The target was the transcription regulator PadR N-terminal domain-containing protein from Spirochaetota.

Target sequence: MERDEELLEKWKSQFRKGFLELCLLELLSAEGRSYGLAIMERMRDLGLDISEGTLYPLLMRLTKDGSIAASWETPEVGHPRKYYTITSLGATLLSAMIEEYDRSQAVRTGISGGGKAE

Starting minibinder: SSPTVKKLFKMAKELFDIIEEIRELMAKGEDPKRVKELKKKLTKTLKEYIKLLEELKAAGGTPPKIIKKLEDKASEIDFKAEVVLN

Modelled complex:
Amino acid sequence: MERDEELLEKWKSQFRKGFLELCLLELLSAEGRSYGLAIMERMRDLGLDISEGTLYPLLMRLTKDGSIAASWETPEVGHPRKYYTITSLGATLLSAMIEEYDRSQAVRTGISGGGKAE
Amino acid sequence: SSPTVKKLFKMAKELFDIIEEIRELMAKGEDPKRVKELKKKLTKTLKEYIKLLEELKAAGGTPPKIIKKLEDKASEIDFKAEVVLN
Repeated sequence: MERDEELLEKWKSQFRKGFLELCLLELLSAEGRSYGLAIMERMRDLGLDISEGTLYPLLMRLTKDGSIAASWETPEVGHPRKYYTITSLGATLLSAMIEEYDRSQAVRTGISGGGKAE
Repeated sequence: SSPTVKKLFKMAKELFDIIEEIRELMAKGEDPKRVKELKKKLTKTLKEYIKLLEELKAAGGTPPKIIKKLEDKASEIDFKAEVVLN
């Protein structure tokens, strides 16, 4: 009963690895700095449901790689919060990632003989 | 060896324990007074952890590997805390 759903989830897991990185960089580039929960909620609103177990390692890796930068904000009222911003390196990589993503879409549609989908 | 470094590692353990207890109580729908108390303690302790970590970094003299470990713990705690506080 769940076999085709299981196979789809396995495929989605592989597909999401690079796609999530692109989406995260684009989100920060387009919408400005953000924090973990807000990123998860924004992605969910856009139709990409990600867990903290997926997002946290990605944020740490991108920070280590220099694609995003992190800083603490410690307000007088409320809890401390770690904010992330895209860096100039991240913006450069994002532009290249978008070009690669668009080229991959052209490959898929070229094979299907397909429509002009965005 | 540094008393501040030892305190930060102890505080990190305490923060993880608080987060886990909040998560368990909220999942069971139990003891809302205790949950509220733990959330206040989580916020207070996390503020102190970040303050001490920043002071340790500014003072210099702590091995970079130790600073990285403490920063990684802070990032993990922050993410987990966001889930239970909001």

Every structure and every change in binding described here was computed, with none measured experimentally.

## Mutant 1: I50L

I50L, in the binder's second helix, ranked better than the starting design and became the reference, the design on which further mutations were made and judged. Leucine lay against target W72 and P80 just as isoleucine had, while binder K47 gained a hydrogen bond to the backbone of target P75. Leucine branches farther from the backbone, which may have given a better fit against these two rings.

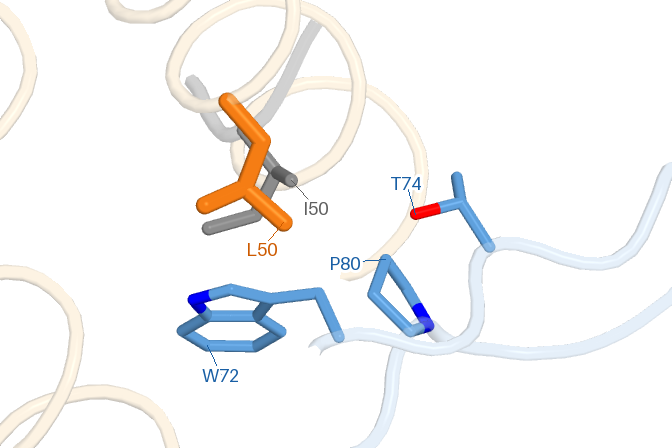
I50L beside target W72, T74 and P80, with the old side chain in gray, the new one in orange and target residues in blue. Dashes in these pictures mark polar contacts in a single prediction; a bond that most other predictions lack is treated as absent in the text.

## Mutant 2: D72Y/E76M/D78G

Predicted affinity rose with D72Y/E76M/D78G in helix 3, and all three were carried forward. Binder D72 had made a backbone hydrogen bond to target Y56, whereas tyrosine rested on target Y56, P57 and M60. Binder M76 lost its own backbone bond to Y56 but stayed against that ring and reached target E52. Glycine gave up the aspartate's contacts with target K82 and most of its contact with W72. Covering a nonpolar patch with tyrosine plausibly helped, though the three effects could not be separated.

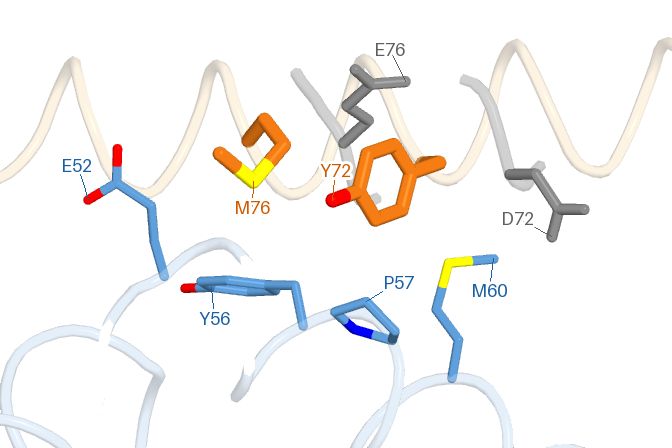
D72Y and E76M with target E52, Y56, P57 and M60.

## Mutant 3: M76E/V83F

M76E/V83F, also in helix 3, was computed to be favorable and became the reference. Restoring glutamate brought back the backbone hydrogen bond to target Y56. Valine had only grazed target L37, while phenylalanine spread across L37, M40 and E52. Binder R23 also gained a salt bridge to target E52. The ring probably filled space that valine left open, but it was not tested alone.

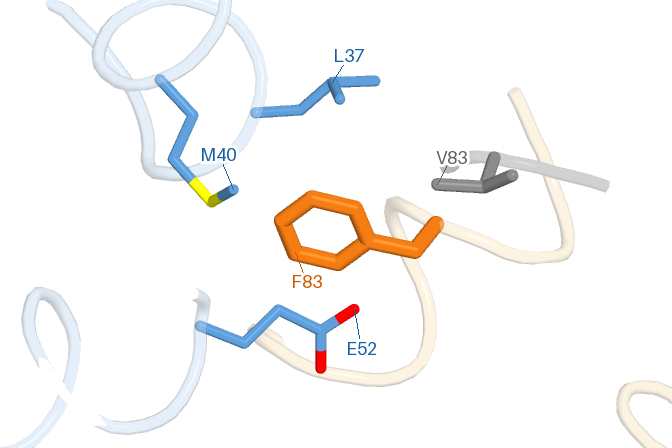
V83F with target L37, M40 and E52.

## Mutant 4: S75V/L85N

The helix 3 pair S75V/L85N ranked far worse and was dropped. In the reference, binder S75 hydrogen bonded to target Y56 and K82, and binder L85 leaned on target H79. The mutant could not be placed reliably on the target, so its contacts were unknown. Valine lacks serine's hydroxyl and asparagine is much more polar than leucine, so either could have contributed.

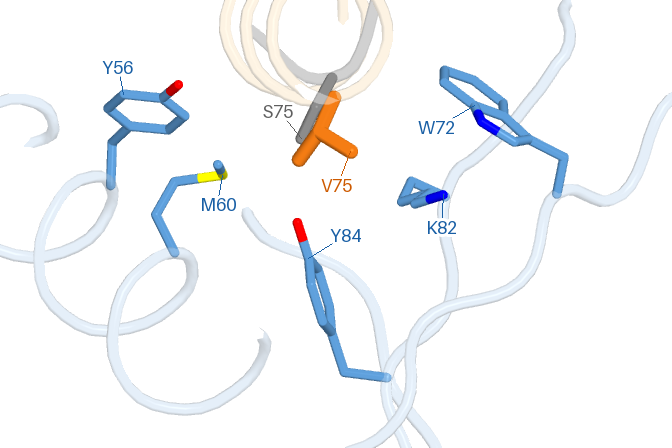
S75V among target Y56, M60, W72, K82 and Y84.

## Mutant 5: S75D/F79D/E82D

With S75D/F79D/E82D along helix 3, predicted affinity fell sharply, and the reference stood. Binder F79 had been surrounded by target G36, E52, L55, Y56 and L59, of which aspartate kept only Y56. Position 75 lost its hydrogen bond to target Y56, and position 82 its bond to the backbone of target G36. All three aspartates formed salt bridges, to target K82 or R81, but these apparently could not make up for the lost aromatic packing and hydrogen bonds.

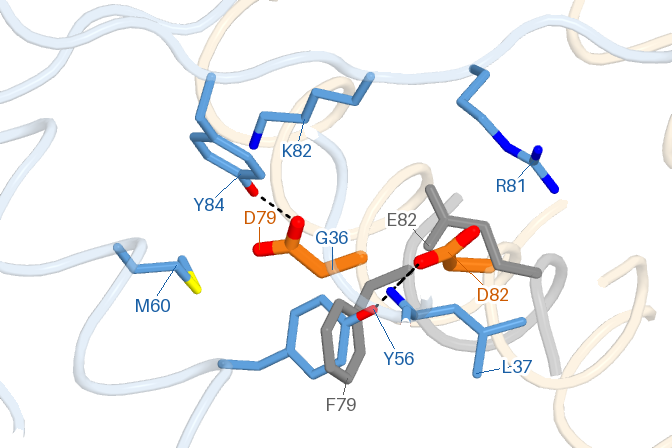
F79D and E82D with target G36, L37, Y56, R81, K82 and Y84.

## Mutant 6: A74L

A74L in helix 3 made the design far less likely to bind, by the model, and was discarded. Alanine had only brushed target W72, and the leucine variant gave no dependable complex. A light contact need not mean spare room: the larger side chain may have crowded W72 or the binder's own neighboring helix.

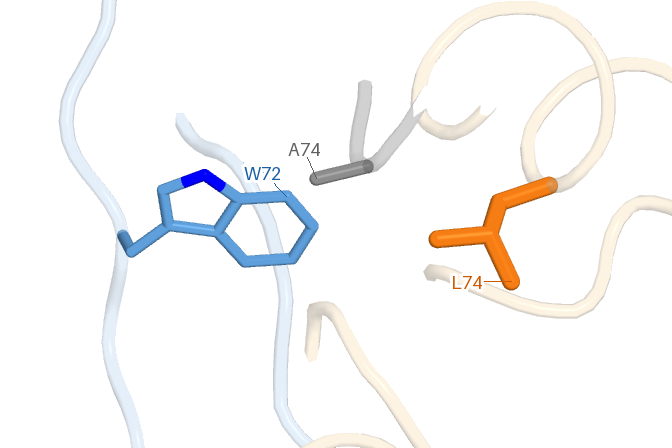
A74L laid onto the reference pose, next to target W72.

## Mutant 7: E82I/F83D/L85Q

E82I/F83D/L85Q, at the end of helix 3, was computed to be strongly unfavorable and was not kept. Isoleucine touched target L37 but could not reproduce the glutamate's hydrogen bonds to the backbone of target G36 and L37. Aspartate replaced a well-packed ring with a negative charge near target E52, while glutamine stayed against target H79. Lost bonds, lost packing and repulsion were all plausible causes.

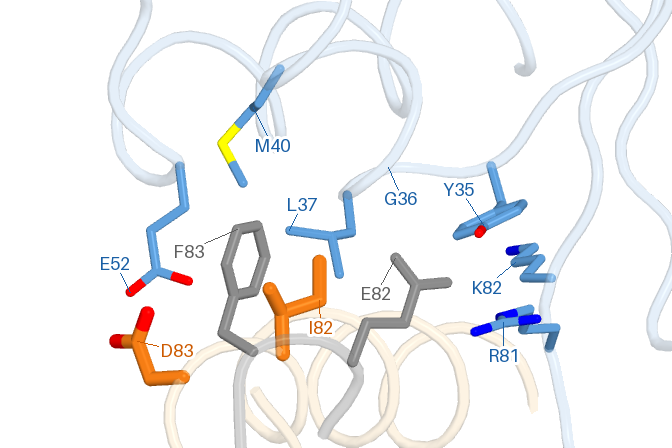
E82I and F83D with target Y35, G36, L37, M40 and E52.

## Mutant 8: N86D

N86D, at the binder's C-terminus just beyond helix 3, was expected to enhance affinity and joined the reference. Asparagine had simply rested on target L37. Aspartate kept that contact and added a hydrogen bond to target H79 and a salt bridge to target R81. As the two side chains are nearly the same size, the gain most likely came from placing a carboxylate near these partners.

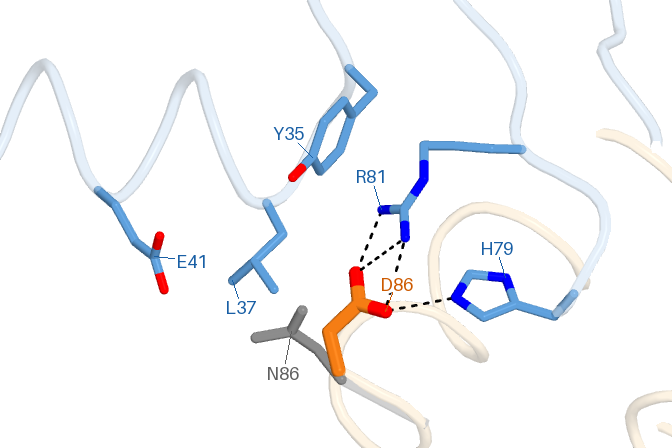
N86D with target Y35, L37, E41, H79 and R81.

## Mutant 9: S75M

S75M in helix 3 ranked far below the reference, so serine stayed. Methionine made contact with target M60, K82 and Y84, but lost the hydrogen bonds to target Y56 and K82. Extra nonpolar contact thus seemed a poor trade at a site suited to a small hydroxyl, a reading also consistent with the earlier mutants carrying valine or aspartate here.

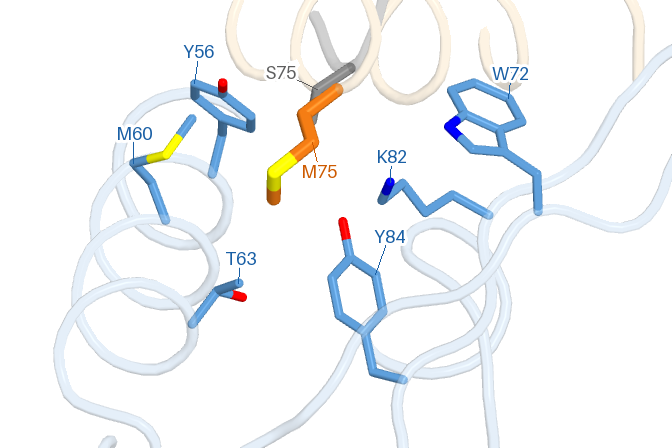
S75M among target Y56, M60, W72, K82 and Y84.

## Mutant 10: Y72R

Predicted affinity was essentially unchanged by Y72R in helix 3, and tyrosine was retained. By this stage the tyrosine lay only against target M60, and arginine exchanged that for a glancing contact with target Y56. This suggested that the ring contributed little in this reference, despite having arrived in a favorable triple mutant.

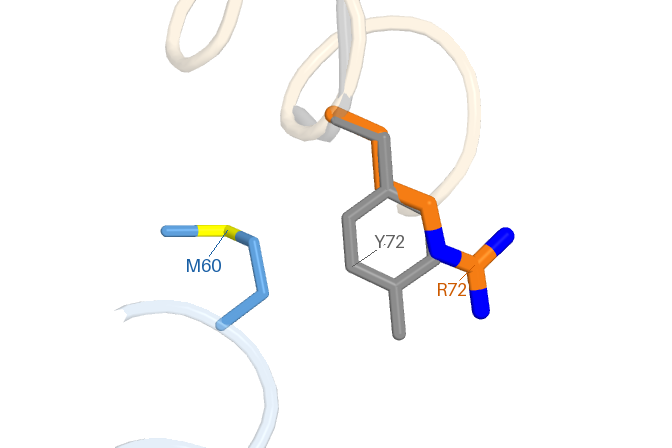
Y72R beside target M60.

## Mutant 11: D86S

D86S at the C-terminus was expected to reduce affinity and was set aside. Serine held no stable contact, where aspartate had engaged target L37, H79 and R81. Both neutral residues tried here, asparagine and serine, ranked below aspartate, supporting the idea that the negative charge mattered.

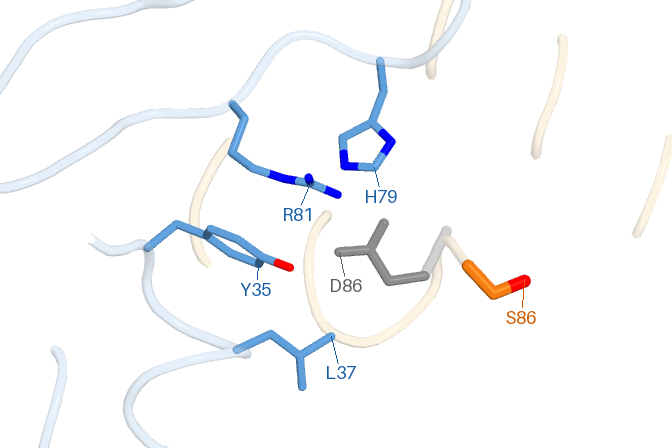
D86S with target Y35, L37, H79 and R81.

## Mutant 12: L50S/F83R/L85S

By the model, L50S/F83R/L85S, spanning helices 2 and 3, was far less likely to bind, and it went no further. No trustworthy bound arrangement emerged. The original side chains had covered three target patches: W72 and P80 for binder L50, L37, M40 and E52 for F83, and H79 for L85. Making all three polar probably removed too much hydrophobic contact, although the share of each was unknown.

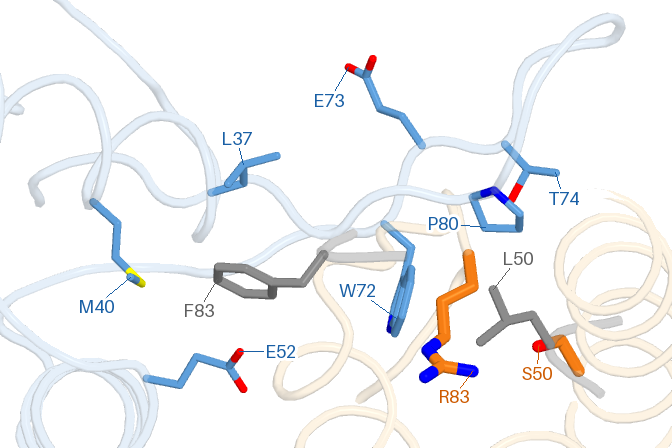
F83R and L50S laid onto the reference pose, with target L37, M40, E52, W72 and P80.

## Mutant 13: L46G/E82Q

L46G/E82Q brought a large fall in predicted affinity and was rejected. In helix 2, glycine lost most of the leucine's contact with target P80, and it may also have loosened the helix. In helix 3, glutamine kept the hydrogen bond to the backbone of target L37 but lost the one to G36, along with the contact with Y35. Either mutation, or both, could have been responsible.

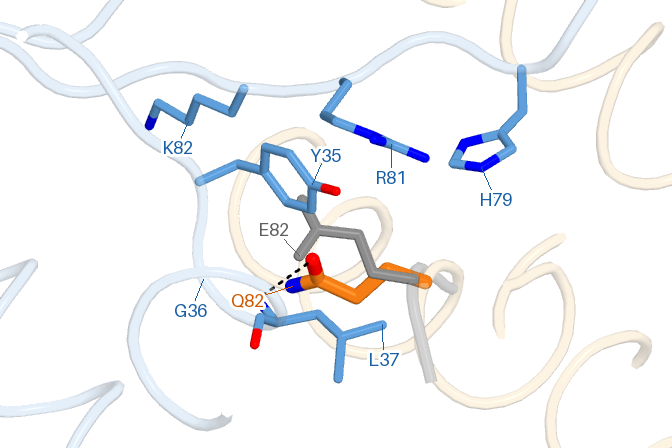
E82Q with target Y35, G36, L37 and R81.

## Mutant 14: K65E

K65E in helix 3 ranked about level with the reference and was not adopted. Neither lysine nor glutamate made a lasting contact with the target, which probably explained why the charge reversal was tolerated. Binder E82 picked up a salt bridge to target R81, with no evident benefit.

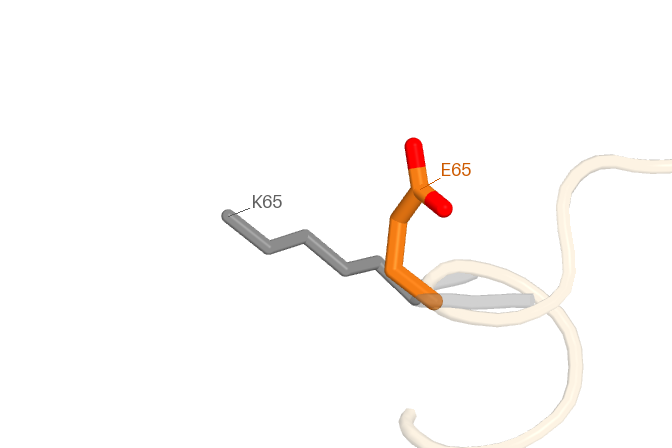
K65E, with no target residue close enough to be drawn.

## Mutant 15: L85K

L85K, at the end of helix 3, was computed to be highly unfavorable, and leucine remained. Leucine had sat against target H79, whereas the lysine variant could not be positioned with confidence. The loss of that contact did not obviously explain so large an effect. Lysine may have been unwelcome near target H79 and the positively charged R81.

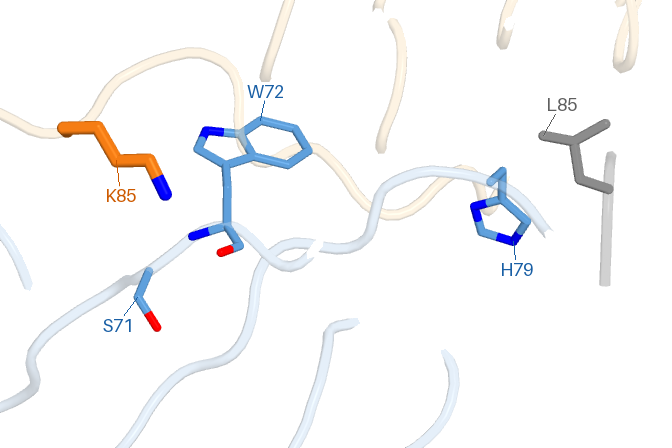
L85K laid onto the reference pose, with target S71, W72 and H79.

## Mutant 16: E20K

E20K in helix 1 left the design about as likely to bind, by the model, and the reference was unchanged. Neither side chain engaged the target in any steady way. As at binder position 65, the sign of the charge seemed to matter little outside the interface.

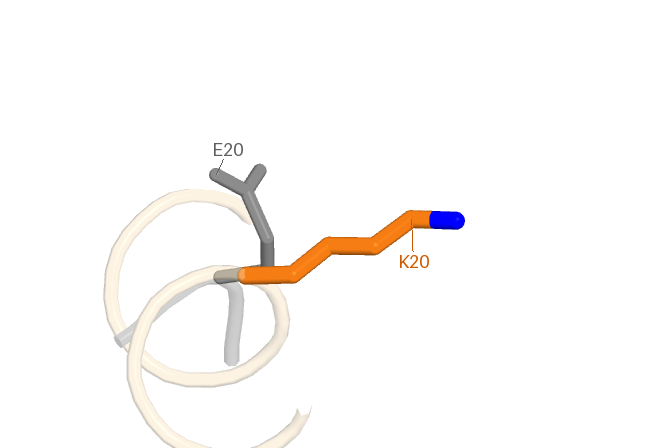
E20K, with no target residue near enough to show.

## Mutant 17: E82W/F83G

E82W/F83G in helix 3 was expected to reduce affinity greatly and was not carried forward. Tryptophan reached target Y35, L37, H79 and R81, but made neither of the glutamate's hydrogen bonds to the target backbone. Glycine kept only a faint contact with target L37, losing M40 and E52. Added bulk at one position apparently could not offset these combined losses.

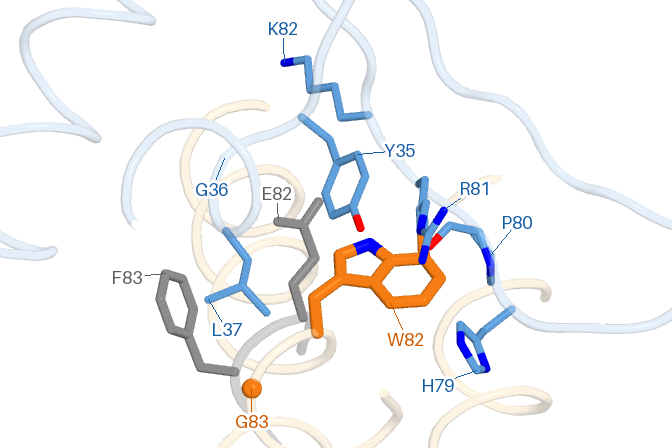
E82W and F83G with target Y35, G36, L37, H79 and R81.

## Mutant 18: S75D/D86N

S75D/D86N, in helix 3 and at the C-terminus, ranked far worse and was dropped. Binder D75 formed a salt bridge to target K82 but lost the hydrogen bond to target Y56. Binder N86 kept its contact with target L37 while giving up H79 and R81. D86N undid the gain of mutant 8, and the larger drop here suggested that aspartate at 75 carried its own cost, despite the salt bridge.

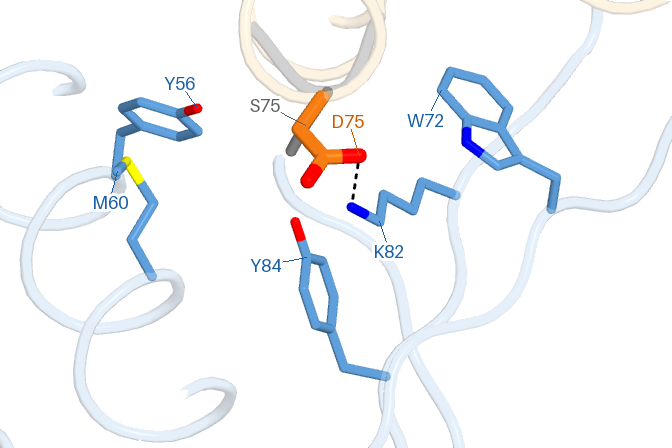
S75D among target Y56, M60, W72, K82 and Y84.

## Mutant 19: E82N

With E82N in helix 3, predicted affinity fell steeply, so glutamate was kept. It had lain against target Y35 and hydrogen bonded to the backbone of G36 and L37, whereas asparagine only skimmed the surrounding residues. Target G36 and L37 begin a helix, where exposed backbone NH groups suit a carboxylate. The shorter, neutral side chain probably lacked both the reach and the charge for this site.

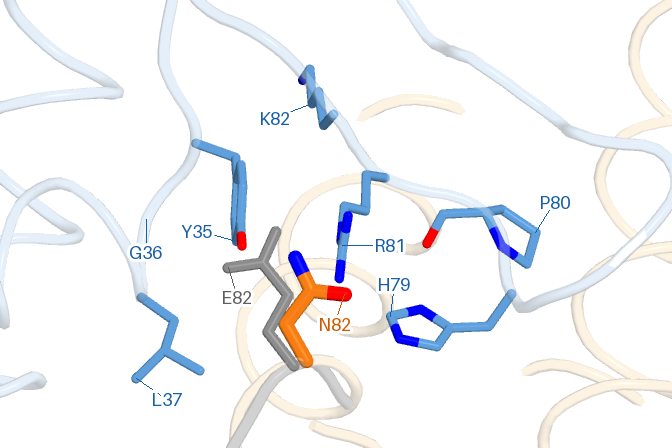
E82N with target Y35, G36, L37, H79, P80 and R81.

## The final design and what the target wants

The best design overall was mutant 8, which carried I50L/D72Y/D78G/V83F/N86D relative to the start. It ranked far better than the starting design, and its interface was predicted with confidence.

Final sequence: SSPTVKKLFKMAKELFDIIEEIRELMAKGEDPKRVKELKKKLTKTLKEYLKLLEELKAAGGTPPKIIKKLEYKASEIGFKAEFVLD

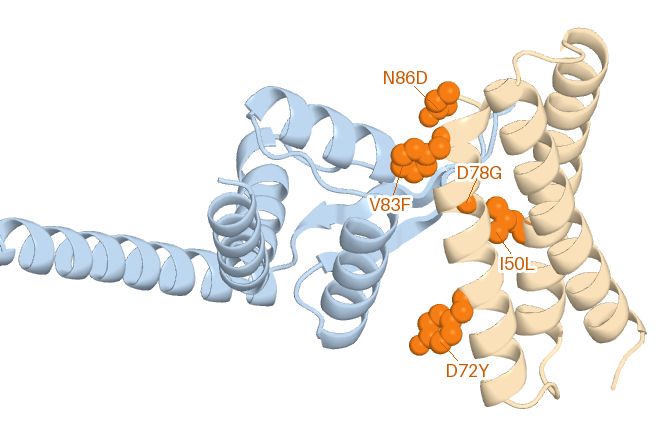
The whole final complex, with the target in pale blue, the binder in pale orange and the side chains that differ from the start as orange spheres.

The predictions favored a binder whose third helix presented large hydrophobic side chains: F79 against target L55, Y56 and L59, F83 over target L37 and M40, and L85 on target H79. The evidence for both phenylalanines came from combined mutations. Helix 2 supplied a second patch, with L46 on target P80, K47 hydrogen bonding to the backbone of target P75, E76 and G78, and leucine preferred to isoleucine at 50, against target W72 and P80.

Around this packing, the model favored specific polar groups: a small hydroxyl at binder 75 for target Y56 and K82, a glutamate at 82 for the backbone of target G36 and L37, and an aspartate at 86 for target H79 and R81. Binder positions 20, 65 and 72 tolerated the single substitutions tried.

The predictions argued against added bulk at binder 74 or 75, lysine at 85, a neutral residue at 86 and any of the replacements tried for E82. They also disfavored combinations that stripped the hydrophobic side chains from 46, 50, 79 or 83. New salt bridges did not rescue mutants that had given up that packing or the hydrogen bonds at 75 and 82.